# Dressing a helix for a ribosomal subunit interface protein

The surface this binder covers is built mainly from two helical stretches of the target. One runs from Gln16 to Arg31, the other from Ile79 to Thr92, with Thr14 and Arg78 contributing from loops. It is a mixed patch: Leu17 and Ala80 are nonpolar, Arg20, Arg31 and Arg78 are positive, and Asp24, Glu85 and Asp91 are negative. The target is a ribosomal subunit interface protein from Actinomycetes, possibly a single domain of it. The binder is a 91-residue minibinder that meets this patch mostly with its third helix, helped by its first.

Every structure here is a computer model, and every effect on binding is inferred from how a structure prediction model scores the interface, not from an experiment.

Target sequence: MDIHIRTDNNVDITAQLRERIEGDVVNTLDRFSDHLTRLDVSFRNESAGRETADDIRCMVEARPAGQEPVTVTASTGRIATAFSEALNKLDTLLTHKFGRLDDKDSRETIRGR

Starting binder, the first parent sequence: SRLEELRAEAKKVKKMTNETGIDPKLKARFEAIFAASFALIKKMEEEEAEEEKDEEKRRERERRHRFLAAEIFDALFEMKTINEKTRAAQQ

Backbone model:
Amino acid sequence: MDIHIRTDNNVDITAQLRERIEGDVVNTLDRFSDHLTRLDVSFRNESAGRETADDIRCMVEARPAGQEPVTVTASTGRIATAFSEALNKLDTLLTHKFGRLDDKDSRETIRGR
Amino acid sequence: SRLEELRAEAKKVKKMTNETGIDPKLKARFEAIFAASFALIKKMEEEEAEEEKDEEKRRERERRHRFLAAEIFDALFEMKTINEKTRAAQQ
Repeated sequence: MDIHIRTDNNVDITAQLRERIEGDVVNTLDRFSDHLTRLDVSFRNESAGRETADDIRCMVEARPAGQEPVTVTASTGRIATAFSEALNKLDTLLTHKFGRLDDKDSRETIRGR
Repeated sequence: SRLEELRAEAKKVKKMTNETGIDPKLKARFEAIFAASFALIKKMEEEEAEEEKDEEKRRERERRHRFLAAEIFDALFEMKTINEKTRAAQQ
């Protein structure tokens, strides 16, 4: 799984933060790594000239092999928390997506459930 | 582990704070944040050591811990930045 991190509009990502983002992606999404080819993480400062509490937007796009890309977003006032919230959304979404696949032959789901 | 790395970073930033000579009122605020951070890390370590058989509850705990760890990281990053700016101004 390839991880690409980019910034936009006055957001500077230090080497320390890049390393943490990459580590969190690997640790959080390890169980999906055979299903994902690429992950794009991007940050945008949405409050240029405005005073808002949630001025850092993190978008994460995951590319499952042979499937449509999945995109999540989160906005907070800080970079690592915006990323963490977006990563949590992605983890929940992928758990349901691939957990359903891992569950395919179990319990013989009742029709019309 | 993530929590071990976060604890090590908190200790590093605390050492930097003690060496930087920042304003005493600001230093007192940083010390309160360090204490809260260490307590949260310890609590998360204790919770992660507890077996949770319900998979959904275990994943919710993991998500909550990721967010709490990120909050600590952002606080440490902010304090480190202030320390660095203060050191630069003293040179």

## Glu78→Phe

This swap on helix 3 is predicted to weaken binding. In the parent sequence, the binder's Glu78 forms a salt bridge with the target's Arg78. Phenylalanine has no charge to offer that arginine, which probably contributes to the loss, and the model no longer settles on a placement it trusts. The parent stays.

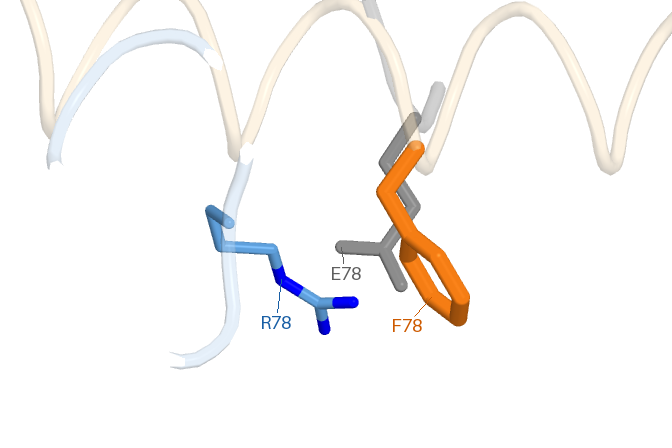
Glu78→Phe beside the target's Arg78, with the old side chain in gray, the new one in orange and the target in blue. Throughout, dashed lines are the polar contacts of just the one model drawn; the text counts only contacts that most of the models share.

## Arg2→Leu with Arg66→Pro

Computed binding goes down sharply for this double mutant, so the parent sequence is kept. Arg2, on helix 1, only grazes the target's Asp24. Arg66, on helix 3, does much more: it packs on Thr28 and Asn88, hydrogen-bonds to Asn88, pairs with the negative Asp91, and its backbone hydrogen-bonds to Ser84. No reliable interface is predicted for the mutant. Proline fits poorly inside a helix and carries no charge, so it may be the more damaging swap, but the two were not tested apart.

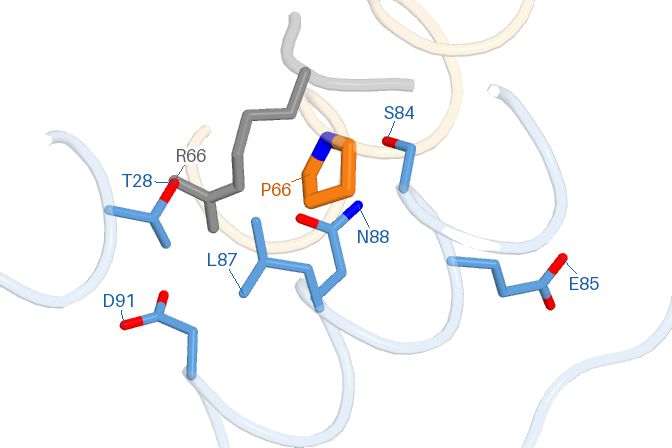
Arg66→Pro, laid onto the parent's pose, near the target's Thr28, Ser84, Asn88 and Asp91.

## Phe67→Lys

Alone on helix 3, this swap is superior by the score, and by a wide margin. Phe67 packs on the target's Thr81, and its backbone hydrogen-bonds to Ser84. Lys67 instead packs on Glu85 and forms a salt bridge with it. Nearby, the binder's Arg63 gains a salt bridge with Asp91, while Ala70 gives up its packing on Thr81. A long, flexible side chain that reaches Glu85 seems to suit this spot better than a rigid ring. The mutant becomes the new parent sequence.

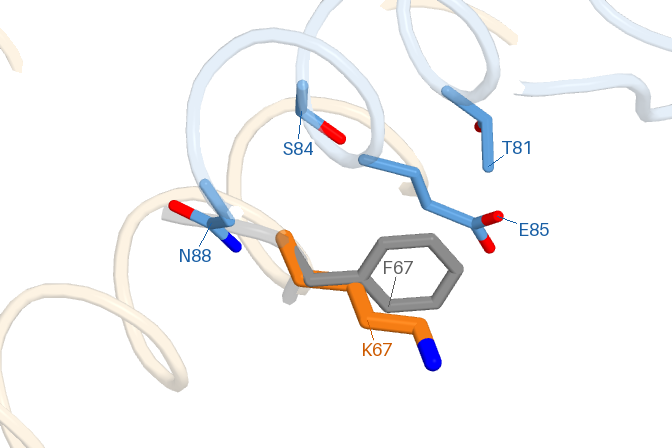
Phe67→Lys near the target's Thr81, Ser84, Glu85 and Asn88.

## Arg66→Tyr with Phe73→Asn

Binding is predicted to weaken greatly, and the parent sequence stands. Its Arg66 hydrogen-bonds to the target's Thr28 and Asn88 and packs on Thr28. Its Phe73, further along helix 3, packs on Gln16, Leu17, Arg20 and Ala80. With both replaced, the model finds no docking it is sure of. Asparagine is smaller and far more polar than phenylalanine, a likely handicap beside Leu17 and Ala80, though the pair cannot be untangled.

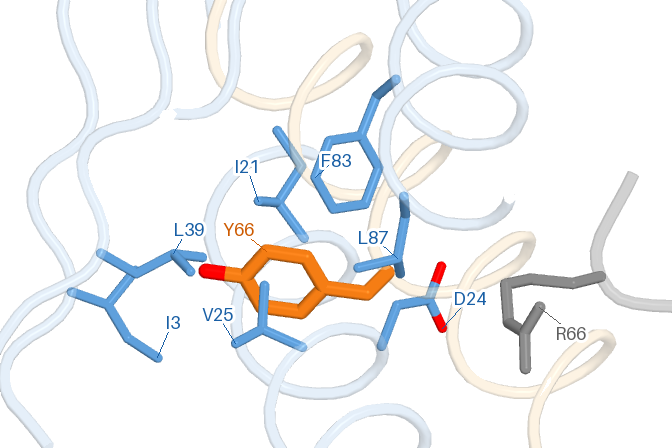
Arg66→Tyr, laid onto the parent's pose, with the target's Ile21, Asp24, Phe83 and Leu87 among the residues drawn.

## Phe73→Leu with Asp74→Trp

By the score, this pair is far inferior to the parent sequence, which is retained. Leucine keeps position 73 nonpolar but gives up the aromatic ring. At position 74, the parent's aspartate packs on the target's Arg78 and Ala80, and its side chain hydrogen-bonds to the backbone of Ala80 and Thr81 and to Thr81 itself. Tryptophan is much larger and has no negative charge, so it probably cannot stand in for aspartate. The interface is not confidently predicted, and the share of each swap is unknown.

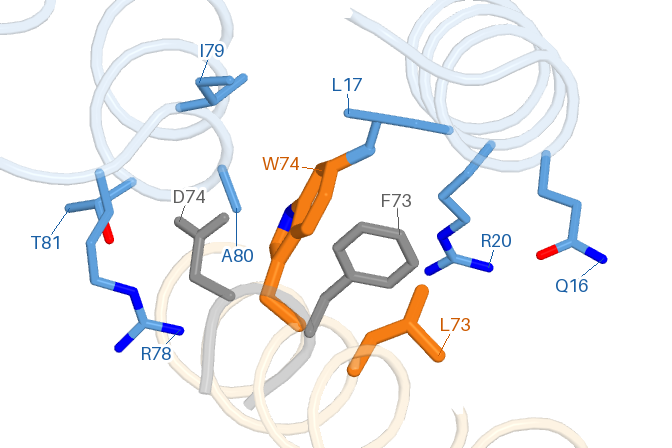
Phe73→Leu and Asp74→Trp near the target's Leu17, Arg20, Arg78, Ala80 and Thr81.

## Ala69→Val with Asp74→Glu

These look like gentle changes, yet computed binding drops a great deal and the parent sequence remains. Ala69 has only slight contact with the target's Arg20, and valine is a little bulkier. Glutamate preserves the charge of Asp74 on a longer side chain. Once again the model cannot place the binder with confidence. Perhaps the extra length disturbs the close set of hydrogen bonds to Ala80 and Thr81, but valine could also be at fault.

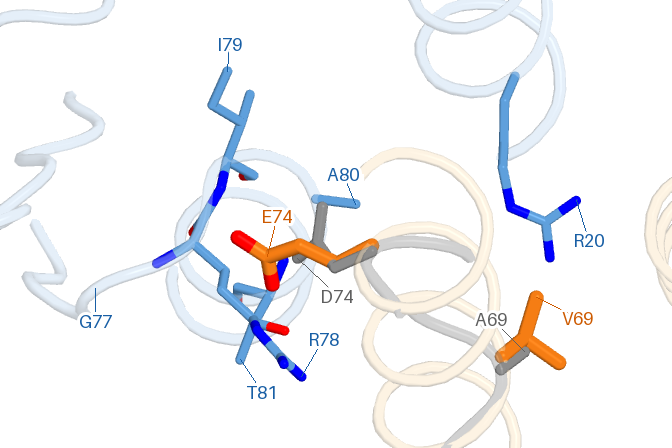
Ala69→Val and Asp74→Glu, laid onto the parent's pose, near the target's Arg20, Arg78, Ala80 and Thr81.

## Arg59→His with Arg63→Phe

This double mutant is predicted to bind much more weakly, and the parent sequence is unchanged. Arg59 packs on the target's Arg31 despite their like charges. Arg63 packs on Asn88, hydrogen-bonds to it through its backbone, and forms a salt bridge with Asp91. The mutant yields no trustworthy interface. Phenylalanine cannot pair with the negative Asp91, one plausible reason, although histidine changes at the same time.

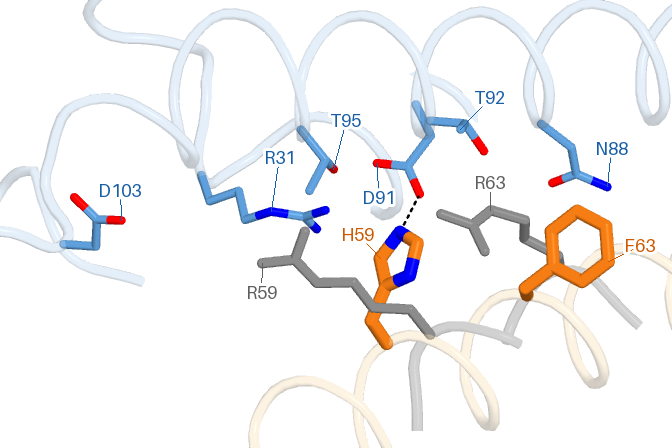
Arg59→His and Arg63→Phe near the target's Arg31, Asn88 and Asp91.

## Glu9→Phe

A single swap on helix 1 is enough here to lower computed binding severely, and the parent sequence holds its place. Glu9 hydrogen-bonds to the target's Gln16. Phenylalanine's side chain cannot form an ordinary hydrogen bond of that kind, which may be why the polar Gln16 is poorly served. The predicted pose loses its certainty.

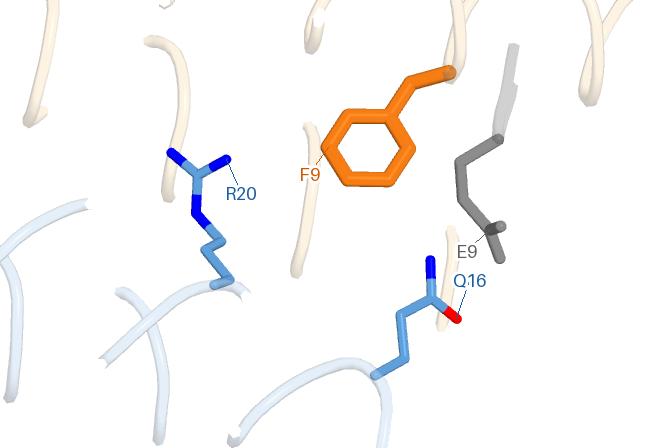
Glu9→Phe near the target's Gln16 and Arg20.

## Leu6→Arg with Phe77→His

The score puts this pair far below the parent sequence, which carries on. Leu6, on helix 1, lightly touches the target's Arg20, while Phe77, on helix 3, packs on Thr14. The mutant has no dependable modelled interface. An arginine at position 6 brings a second positive charge toward Arg20, a possible source of trouble, but the histidine cannot be cleared.

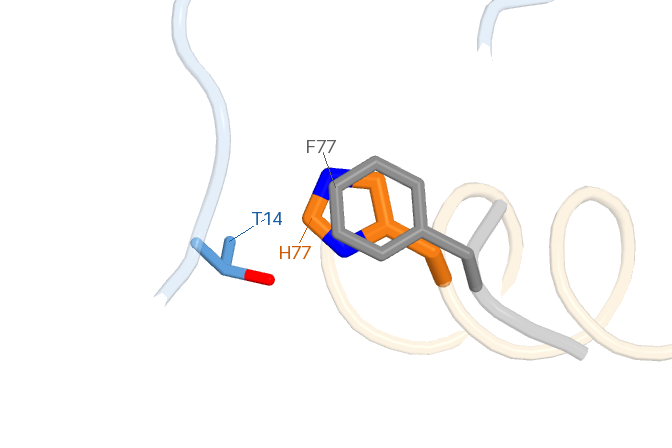
Phe77→His near the target's Thr14.

## Arg66→Gln with Phe73→Tyr

Predicted binding is far weaker, so the parent sequence is kept, but this time there is a modelled interface to inspect. The binder has shifted. Gln66 hydrogen-bonds to and packs on the target's Ser84, and its backbone hydrogen-bonds to Arg20. Tyr73 retains only faint contact with Gln16 and Ala80. Elsewhere, Arg63 loses its backbone hydrogen bond to Asn88 and its packing there, and Lys67 no longer packs on Glu85. Tyrosine's added hydroxyl may sit badly in a spot that held a nonpolar ring, though the glutamine also removes a charge.

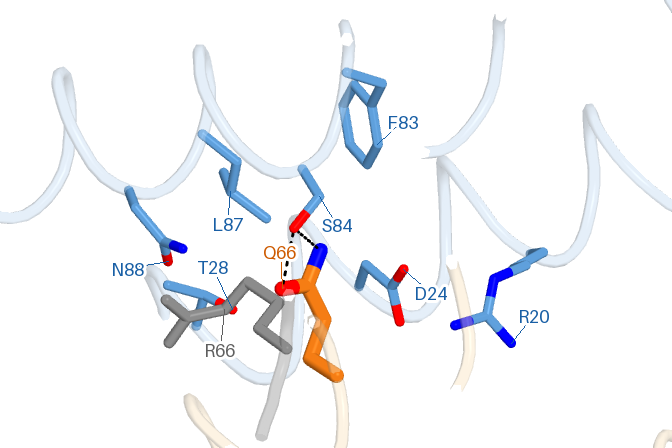
Arg66→Gln near the target's Arg20, Thr28, Ser84 and Asn88.

## Glu71→Gln with Ala75→Ser

This helix 3 pair is predicted to strengthen binding, and it becomes the parent sequence. Both original residues make only light contact with the target: Glu71 with Arg78 and Thr81, Ala75 with Arg78. In the mutant, the backbone of Gln71 hydrogen-bonds to Arg78, and so does Ser75. Serine's hydroxyl allows a hydrogen bond that alanine's side chain cannot make, which may help, but the gain belongs to the pair.

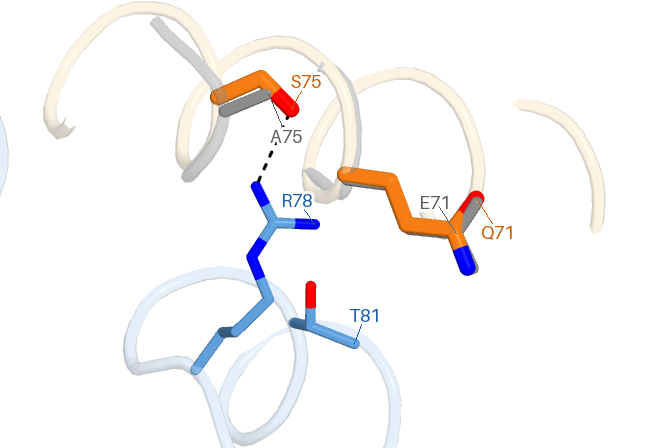
Glu71→Gln and Ala75→Ser near the target's Arg78 and Thr81.

## Lys67→Met with Phe77→Glu

Computed binding goes up again, and this double mutant is the next parent sequence. Met67 gives up the salt bridge with the target's Glu85 but packs on both Ser84 and Glu85. Glu77 makes only passing contact with Thr14 and Gln16, where Phe77 packed on Thr14. Arg59 now packs on Arg31. These contacts do not plainly account for the improvement, nor show which swap matters more. At position 67, methionine does share lysine's length and flexibility.

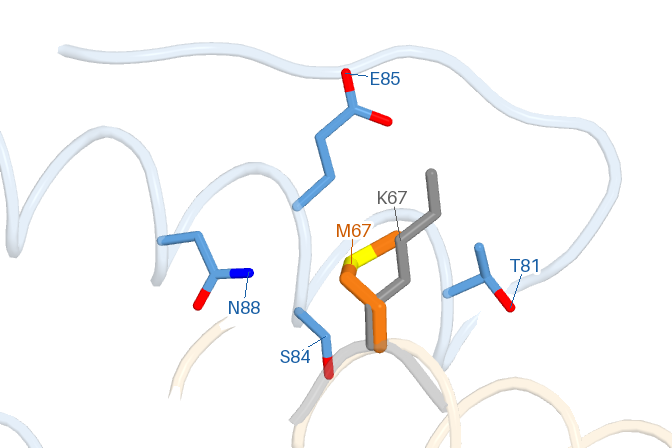
Lys67→Met near the target's Thr81, Ser84, Glu85 and Asn88.

## Asp74→Tyr

Here position 74 changes on its own, and binding is predicted to fall steeply. The parent sequence survives. Tyrosine is bulky and uncharged, and probably a poor replacement for the compact aspartate that hydrogen-bonds to the target's Ala80 and Thr81. The model offers no convincing pose. Unlike the earlier pairs, this result points to position 74 itself.

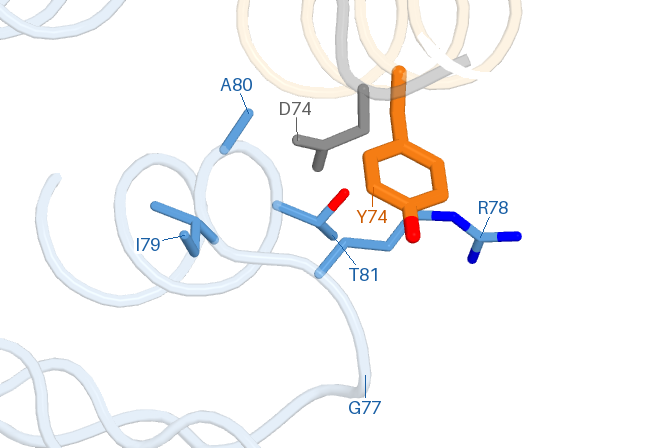
Asp74→Tyr near the target's Arg78, Ala80 and Thr81.

## Glu9→Leu with Glu78→Asn

The pair is much inferior by the score, leaving the parent sequence in place. Leu9 still packs on the target's Gln16 but loses the hydrogen bond. Asn78 barely meets Arg78, and the salt bridge is gone. Two neighbors suffer as well: Gln71 and Ser75 both lose their hydrogen bonds to Arg78. Removing two negative charges, one of them paired with Arg78, likely hurts, but the balance between the two positions is unresolved.

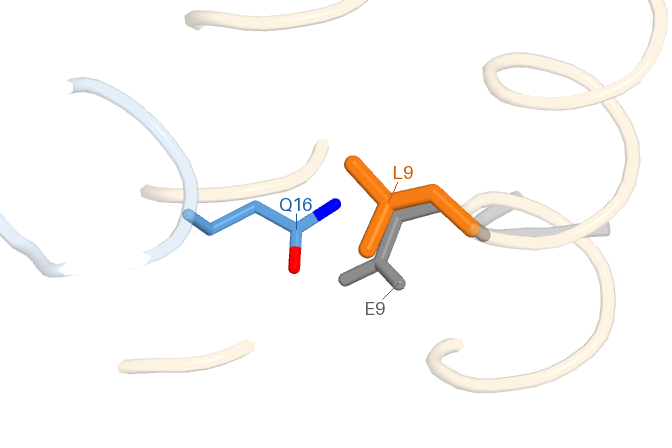
Glu9→Leu near the target's Gln16.

## Arg59→His with Gln71→Glu

Computed binding is essentially unchanged, and the parent sequence is not replaced. His59 still packs on the target's Arg31, and Glu71 keeps the backbone hydrogen bond to Arg78. Arg2 also gains packing on Arg20. With the main contacts intact, a level result is unsurprising. It also hints that histidine at 59 was not the chief problem when it was paired with Arg63→Phe, although the parent was different then.

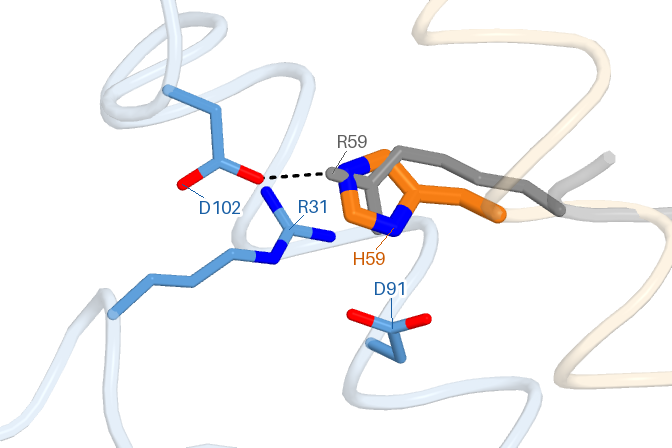
Arg59→His near the target's Arg31, Asp91 and Asp102.

## Glu9→Lys with Arg59→Met

This double mutant scores about level with the parent sequence, which therefore stays. Lys9 reverses the charge yet keeps both the hydrogen bond to the target's Gln16 and the packing on it. Met59 leaves Arg31 and packs on Thr95 instead. Gln16 is polar but uncharged, so it may accept either sign of charge opposite it.

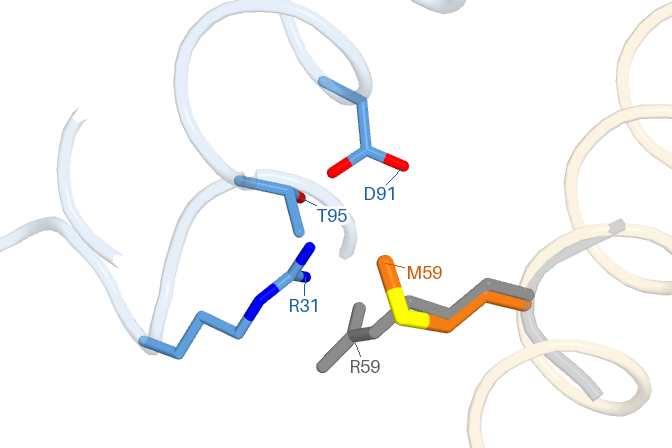
Arg59→Met near the target's Arg31, Asp91 and Thr95.

## Ala69→Arg with Ala70→Leu

Predicted binding weakens drastically, and the parent sequence is retained. Ala69 lightly touches the target's Arg20, and Ala70 packs on Ala80. The replacements are both larger, and Arg69 adds a positive charge near Arg20. Crowding or repulsion could explain why no credible interface emerges, but the contacts cannot say which swap is responsible.

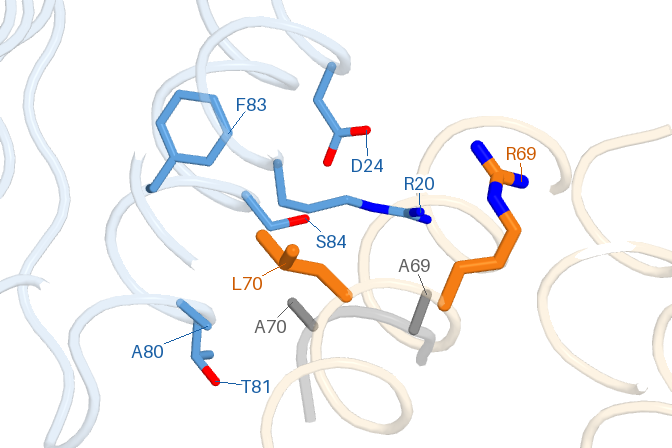
Ala69→Arg and Ala70→Leu near the target's Arg20, Asp24, Ala80 and Ser84.

## The best design

The overall best is the Lys67→Met, Phe77→Glu double mutant. It differs from the starting binder by Phe67→Met, Glu71→Gln, Ala75→Ser and Phe77→Glu, and its predicted binding is far stronger, with a confidently modelled interface.

Final binder sequence: SRLEELRAEAKKVKKMTNETGIDPKLKARFEAIFAASFALIKKMEEEEAEEEKDEEKRRERERRHRMLAAQIFDSLEEMKTINEKTRAAQQ

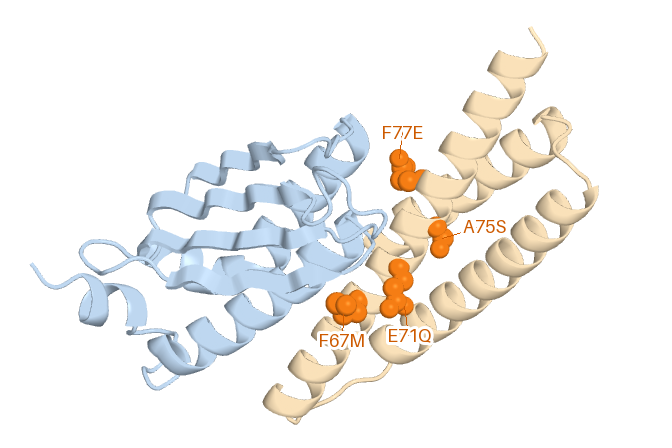
The whole final complex, with the target in pale blue, the binder in pale orange and the side chains that differ from the start as orange spheres.

## What this target wants from a binder

The predictions favor a helix that sets a nonpolar ring among polar and charged anchors. Position 74 is the clearest case: a compact, negative aspartate suits the target's Ala80 and Thr81. Tyrosine alone fails there by the score, and tryptophan and glutamate fare no better in pairs. Position 73 appears to want phenylalanine, over Gln16, Leu17, Arg20 and Ala80. Leucine, asparagine and tyrosine all sit in losing pairs, though none was tested alone.

Arginines at 63 and 66 give the target's Asp91 positive partners and also engage Asn88. Every pair that replaces either one does badly, so keeping both is the cautious choice. Glu78 does well opposite Arg78, and phenylalanine there is worse on its own. Ser75 and Gln71 arrive together in a winning pair that adds hydrogen bonds to Arg78, but glutamate at 71 looks equally acceptable.

Position 67 favors a long, flexible side chain near Glu85. Lysine clearly beats phenylalanine, and methionine does well alongside Glu77. Position 9 needs a side chain that can hydrogen-bond to Gln16: glutamate does, lysine seems to, and phenylalanine does not. Position 59 is forgiving, with histidine and methionine both holding level in later pairs.

What the predictions advise against is proline within the helix, bulk at 74, and the loss of charges that pair with Arg78 or Asp91. Larger residues at 69 and 70, or added positive charge near Arg20, are also suspect, but those warnings rest on paired swaps and remain tentative.